# Tuning a minibinder against a rhodanese domain

The starting design is a helical minibinder of 69 residues that rests its first two helices against the target, a rhodanese domain-containing protein from Bacteroidota.

Target sequence: MKKLLFVKISLLLLTSFCTFHTSAQKPVNWTDKQLMQPSELADIMKNKTSNVVIISVGPFNTIPGAINVGMVSEKENMDKFKTQLNALKKDAKIVVYCGCCPYEHCPNVRPAIDVLKEMQFTNFYLLNLPDNLKIDWINKGYPVTE

Starting binder sequence: SGSFERFKDQHMEYAAEMDPEEAIDNFEDMMEVRGHQMTEEQREEMERSFEEAYKGDPEFRRLRRERRQ

In silico complex, binder last:
């Protein structure tokens, strides 16, 4: 009787322990050095250093001066993205952004980065909008299209 | 037209793993980016869309149960 009771207590503890699972996040395909901070891009835009090509790969036309190809999760927009990239030098400073949703749920940023790598671009960045465009850009007071 | 409905359907596709309240708040943010305030009627429509997806998709229900724990 005592051994059976200890086994049941141990099983209860094991089952309680198993209920504290953390969700695995979808792997990122960018390095920390490939993240451009919003303040950095905003400073480039303010100082008009004009050496950066900004490309929206998501559903918004919010950041002024950006090339807007649309959600690259859709084949037609991915084709537009590749067409725009074909017109650029491989060492052009490129920043892509989406802003639809948190990165773990975004359908656009990982395919855009994969294409930039596949096409051998060497100087590209993801604009760091980890939550969404409203929280990480607009609410910070950075420039928006009219 | 179907622009709101299409935008909603696209959001629902990748929002399945999100907490429903977080997903609806994120969608409200995205409407505001487009210059629109989400009405109470539209918020209720989003809630119904999540409820219908929950009833129709066992994997959706499992993911939501796990996040609540």

Every structure and binding outcome here is computed, not measured.

On the binder's first helix, F7 touches the target's F60, while Y14 lies against M71, C100, C101 and P107. From the second helix, N26 and R34 hydrogen-bond to the target's backbone, M30 and V33 cover its F60, and D29 and E32 form salt bridges with its K134.

Each step mutates the working design, meaning the best one so far. Mutated positions always belong to the binder.

## Step 1

How does E to L at position 17 change affinity for the target? It is predicted to lower it.

This first-helix glutamate only grazes the target's H105, and so does leucine. The mutation removes a charge, but the contacts do not explain the loss. E17 stays.

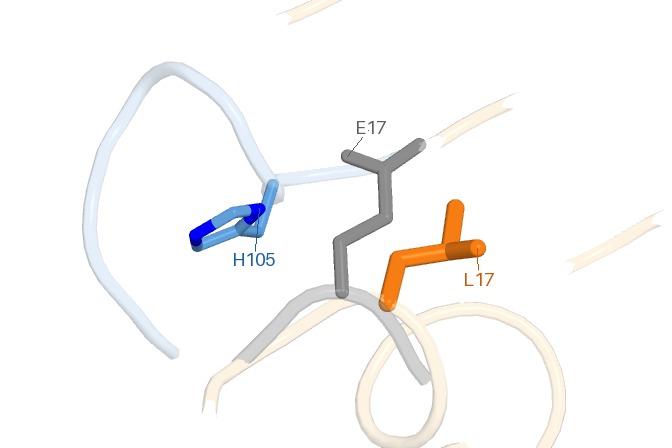
E to L at position 17 beside the target's H105, with the old side chain gray, the new one orange and target residues blue. Each close-up shows one of several predicted models, with close polar atoms joined by dashes; some don't hold up in repeat predictions, and the text doesn't count them.

## Step 2

Should E to D at position 32 be avoided? No, it boosts predicted binding.

Aspartate keeps the second helix's salt bridge to the target's K134 and also packs against that lysine. The shorter side chain may hold the charges together more snugly. Contacts shift elsewhere too: the binder's R6 reaches the target's E74 and F7 meets P59 and M71, while Y14 leaves P107, M18 leaves P102 and N26 loses its hydrogen bond to N132. The working design now carries D32.

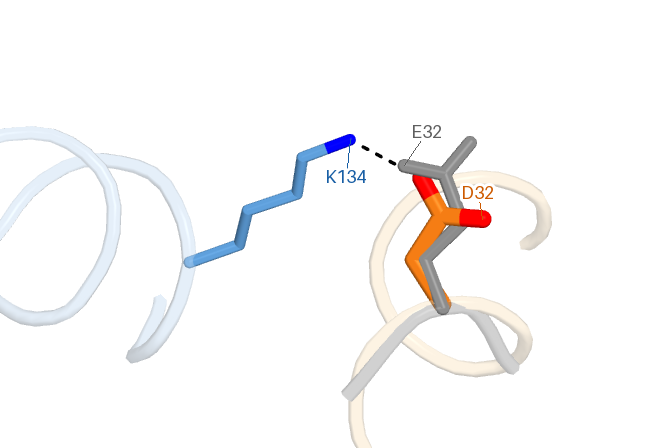
E to D at position 32, with the target's K134.

## Step 3

Is E to D at position 17, with M to H at position 30, a good or bad idea for binding? Bad, by the prediction: binding drops sharply.

In the working design, E17 hydrogen-bonds to the target's H105, and M30 nestles against its F60, C100 and N132. The variant cannot be placed reliably, so its contacts are unknown. A polar ring may suit methionine's largely oily site poorly, but either mutation could be responsible. Neither is kept.

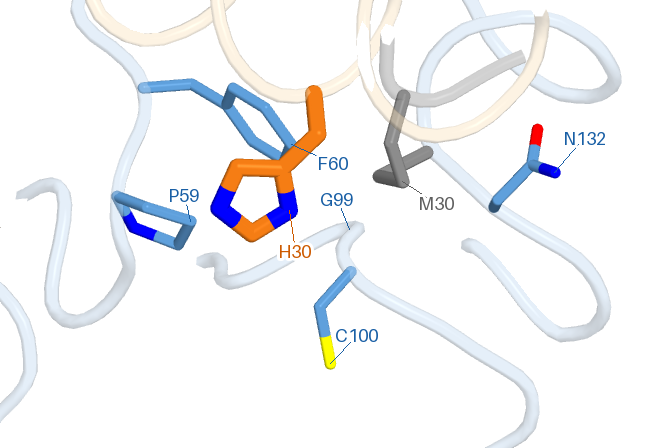
M to H at position 30, overlaid on the earlier pose, with the target's P59, F60, G99, C100 and N132.

## Step 4

What do R to A at position 6 and Y to S at position 14 do to affinity? They are predicted to leave it about unchanged.

Alanine gives up arginine's contact with the target's E74 and only brushes M71. Y14 hydrogen-bonds to the backbone of the target's C100 and packs against C100, C101 and H105; serine instead touches H105 and bonds to its backbone. That substitute bond, or a new salt bridge from the binder's E17 to the target's K26, may offset the missing ring. The working design stands.

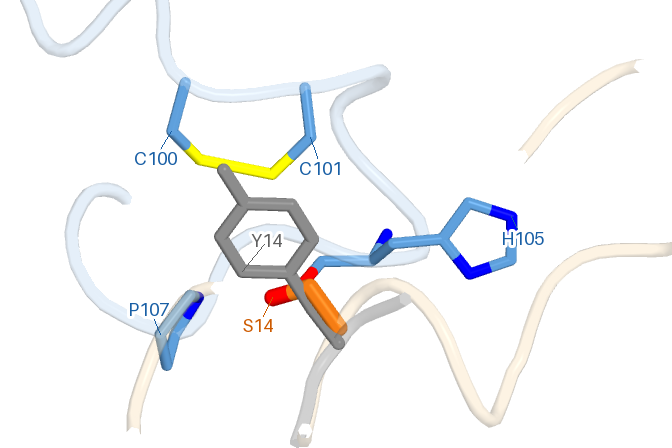
Y to S at position 14, with the target's C100, C101, H105 and P107.

## Step 5

Should Y to W at position 14, with R to A at position 34, be avoided? Yes, predicted binding falls steeply.

Tryptophan packs against the target's C100, C101 and P107 but lacks tyrosine's backbone hydrogen bond. Alanine still touches the target's F60 but cannot make arginine's bond to the P59 backbone. The binder's Q10 also loses its bond to the target's N108. These lost polar anchors plausibly matter, though the mutations cannot be judged separately. Both are dropped.

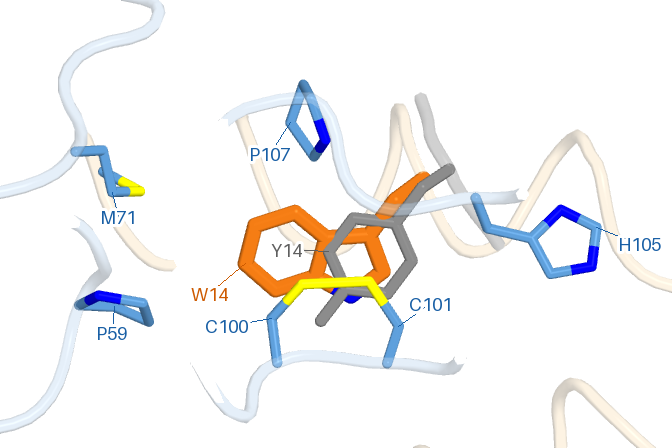
Y to W at position 14, with the target's P59, M71, C100, C101, H105 and P107.

## Step 6

Good idea or bad for binding: Q to P at position 10 plus N to R at position 26? Bad, with a large fall in predicted affinity.

Q10 hydrogen-bonds to the target's S73 and N108 and lies against M71 and P107, while N26 bonds to the C100 backbone. No dependable pose emerges for the variant. Proline may disrupt the first helix, and arginine may crowd asparagine's site, but neither effect is isolated. The pair is discarded.

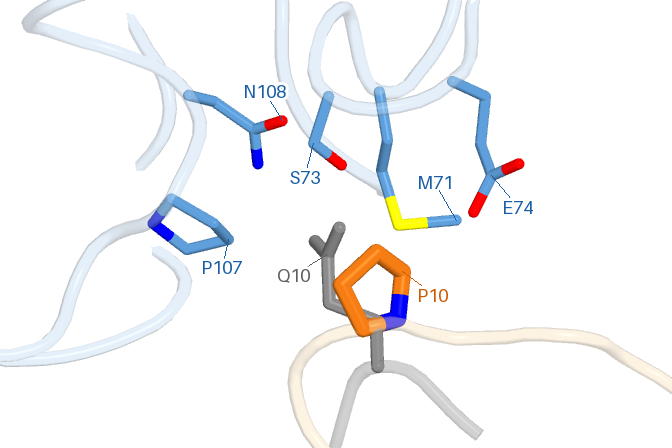
Q to P at position 10, with the target's M71, S73, E74, P107 and N108.

## Step 7

How does E to D at position 17 alone change affinity? The prediction is that it lowers it.

Aspartate retains the hydrogen bond to the target's H105 but no longer packs against it. The binder's R6 and F7 lose contacts, while Y14 and M18 gain some. Perhaps the shorter reach shifts the first helix unfavorably. The drop is smaller than in step 3, suggesting that H30 added to the damage there. E17 remains.

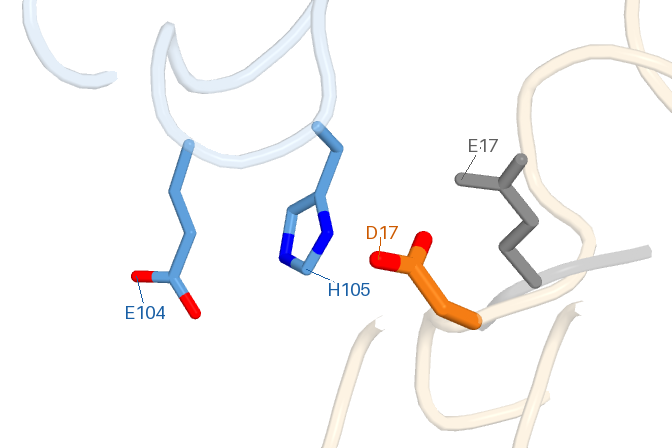
E to D at position 17, with the target's E104 and H105.

## Step 8

Should N to Q at position 26, with Y to F at position 54, be avoided? No, modelled binding improves.

The longer glutamine trades a hydrogen bond to the target's C100 backbone for one to N132, and packs against P102. Position 54, on the third helix, makes no lasting target contact with either residue. The binder's E17 and M30 lose some packing. Glutamine's new fit is a plausible cause, but F54 could act through the binder's fold, so neither earns sole credit. Both join the working design.

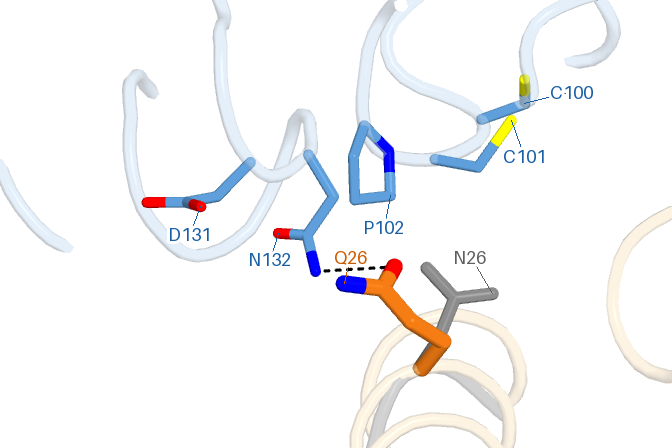
N to Q at position 26, with the target's C100, C101, P102, D131 and N132.

## Step 9

Is Y to L at position 14 a good or bad idea for binding? Bad, as predicted affinity declines.

Leucine touches the target's H105 and P107 but leaves C100 and C101, and its side chain cannot hydrogen-bond. The binder's Q10 and R34 also lose bonds to the target's N108 and P59, respectively. Given how serine fared, a hydroxyl that reaches the target's backbone may matter more here than oily bulk. Y14 is retained.

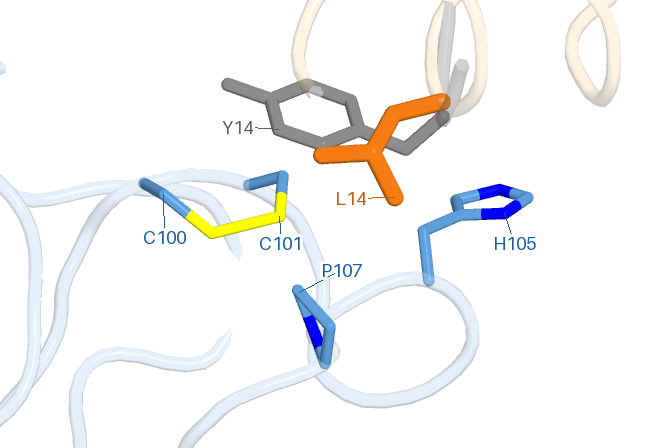
Y to L at position 14, with the target's C100, C101, H105 and P107.

## Step 10

How do R to Q at position 6 and Y to H at position 14 change affinity? They are predicted to lower it greatly.

Glutamine slips away from the target's E74. Histidine touches only P107, without tyrosine's bond to C100, and the binder's E17 loses its bond to the target's H105. This again fits a need for a backbone anchor at position 14, although Q6 may contribute. Neither goes forward.

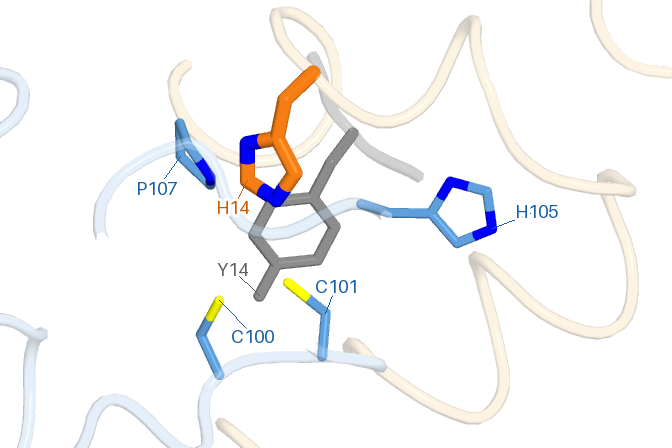
Y to H at position 14, with the target's C100, C101, H105 and P107.

## Step 11

Should R to K at position 6 be avoided? Not necessarily; it is predicted to be neutral.

Lysine rests against the target's E74 just as arginine does. Both are long and positive, which probably makes them interchangeable beside this acidic residue. The working design keeps R6.

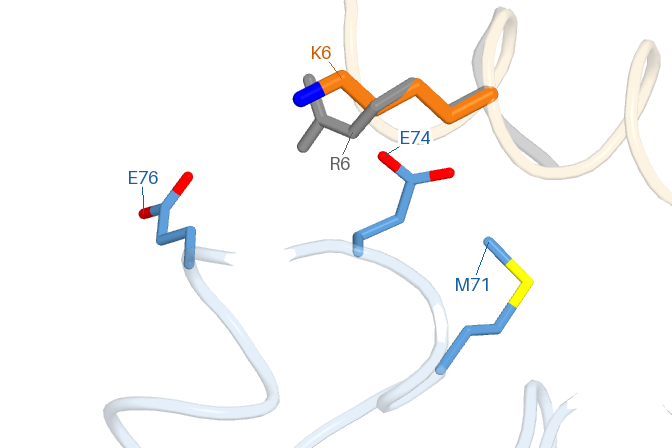
R to K at position 6, with the target's M71, E74 and E76.

## Step 12

Good idea or bad for binding: E to Q at position 17 plus R to Y at position 34? Bad, since computed binding weakens.

Glutamine merely skims the target's H105, where glutamate makes a hydrogen bond. Tyrosine keeps contact with the target's F60 but loses arginine's bond to the P59 backbone. Either loss could explain the result, and new contacts from the binder's F7 and Q26 evidently do not compensate. Both mutations are set aside.

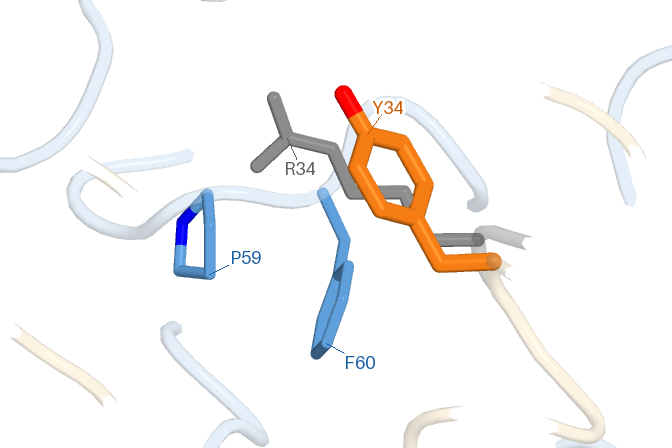
R to Y at position 34, with the target's P59 and F60.

## Step 13

What do M to L at position 18 and D to Y at position 29 do to affinity? They are predicted to cut it severely.

M18, in the loop after the first helix, leans on the target's H105. D29 hydrogen-bonds to the target's N132 and forms a salt bridge with K134. The variant's placement is too uncertain to read. A bulky, neutral ring cannot preserve that salt bridge, making Y29 a suspect, but L18 is not cleared. Neither is adopted.

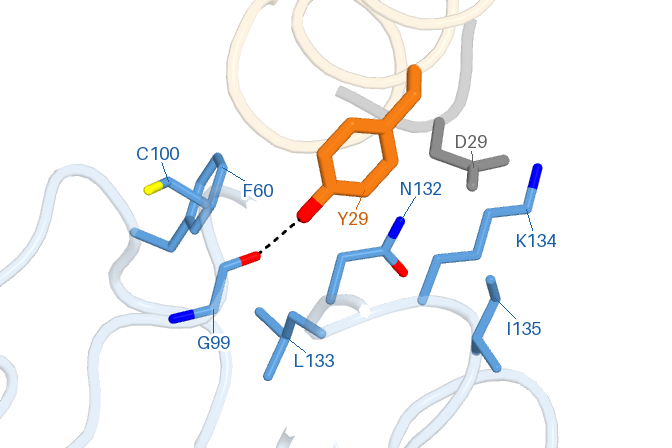
D to Y at position 29, with the target's F60, G99, C100, N132, L133, K134 and I135.

## Step 14

Should R to Y at position 6 be avoided? Not necessarily, as predicted binding holds steady.

Where arginine touches only the target's E74, tyrosine spreads across M71, S73 and E74 and hydrogen-bonds to the latter two. However, the binder's Q10 loses its bonds to S73 and N108 and its packing against P107. The gains and losses appear to cancel, and R6 stays.

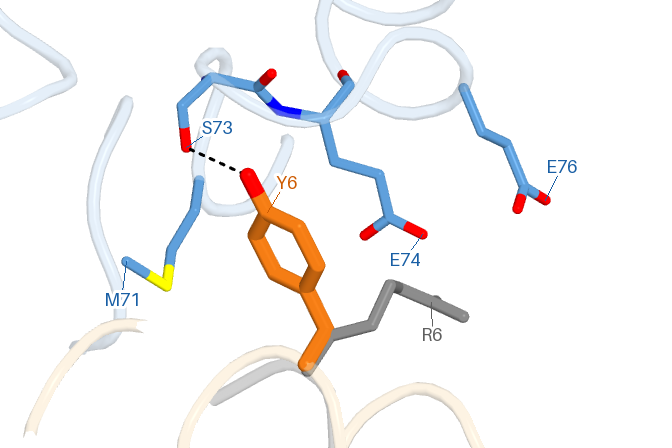
R to Y at position 6, with the target's M71, S73, E74 and E76.

## Step 15

Is E to L at position 17, with E to S at position 22, a good or bad idea for binding? Bad: predicted affinity plunges.

Leucine cannot make E17's hydrogen bond to the target's H105. Serine removes a second-helix negative charge near the target's E104, which might ease repulsion, yet the variant settles into no trustworthy pose. L17 was also unfavorable in step 1, but the share due to S22 is unknown. Both glutamates remain.

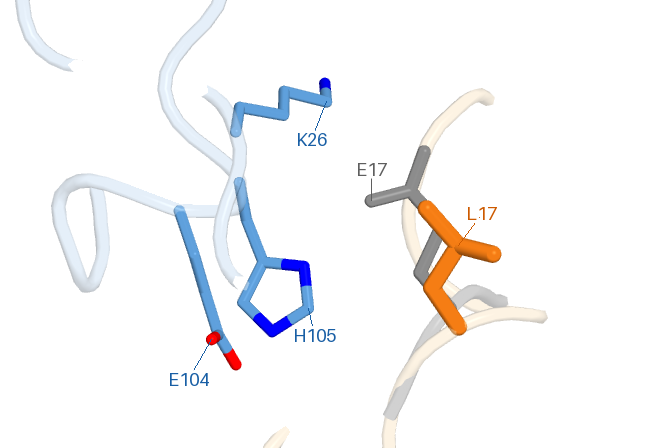
E to L at position 17, overlaid on the earlier pose, with the target's K26, E104 and H105.

## Step 16

How does R to L at position 6 change affinity? It is predicted to lower it.

Leucine keeps contact with the target's E74 and adds M71, and the binder's Q26 gains a bond to the target's D131 backbone. These contacts do not explain the decline. Lost charge alone is unlikely to, since tyrosine is tolerated here, as is alanine alongside S14. The working design is unchanged.

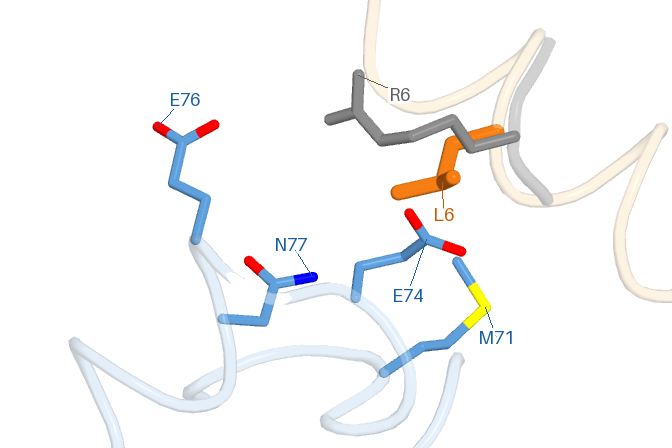
R to L at position 6, with the target's M71, E74, E76 and N77.

## The resulting design

The best design carries E to D at position 32, N to Q at position 26 and Y to F at position 54. It is predicted to bind far better than the start, with a confidently modelled interface.

Final binder sequence: SGSFERFKDQHMEYAAEMDPEEAIDQFEDMMDVRGHQMTEEQREEMERSFEEAFKGDPEFRRLRRERRQ

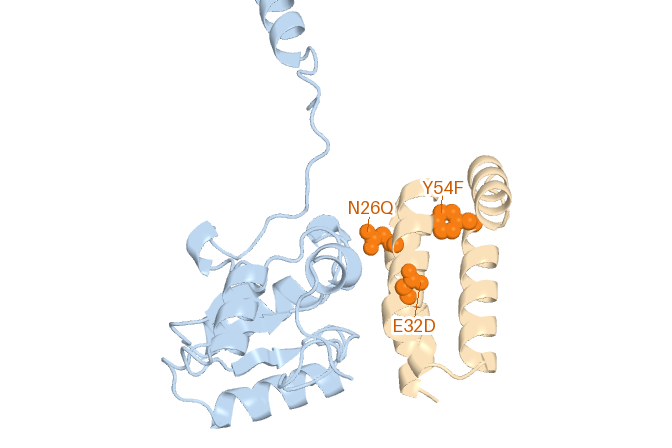
The whole final complex, with the target pale blue, the binder pale orange and side chains that differ from the start as orange spheres.

## What this target wants

On the binder's second helix, the predictions favor short acidic side chains at positions 29 and 32, facing the target's K134, with the clearest evidence for D32. Q26 reaches the target's P102 and N132, though it was tested only with F54. Hydrophobic M30 and V33 cover the target's F60, and R34 bonds to its P59 backbone.

On the first helix, they favor a hydroxyl at position 14 that can reach the target's backbone, as tyrosine does at C100, and glutamate at position 17 beside the target's H105. Q10 adds hydrogen bonds to the target's S73 and N108. Position 6 accepts arginine, lysine or tyrosine.

The predictions argue against leucine at positions 6, 14 and 17, and aspartate at 17. P10, W14, H14, Q17, R26, Y29, H30, A34 and Y34 also warrant caution, as do their partners Q6, L18 and S22, although each appears only in an unfavorable pair. Overall, modest changes that preserve polar anchors fare better than those that trade them for oily contact.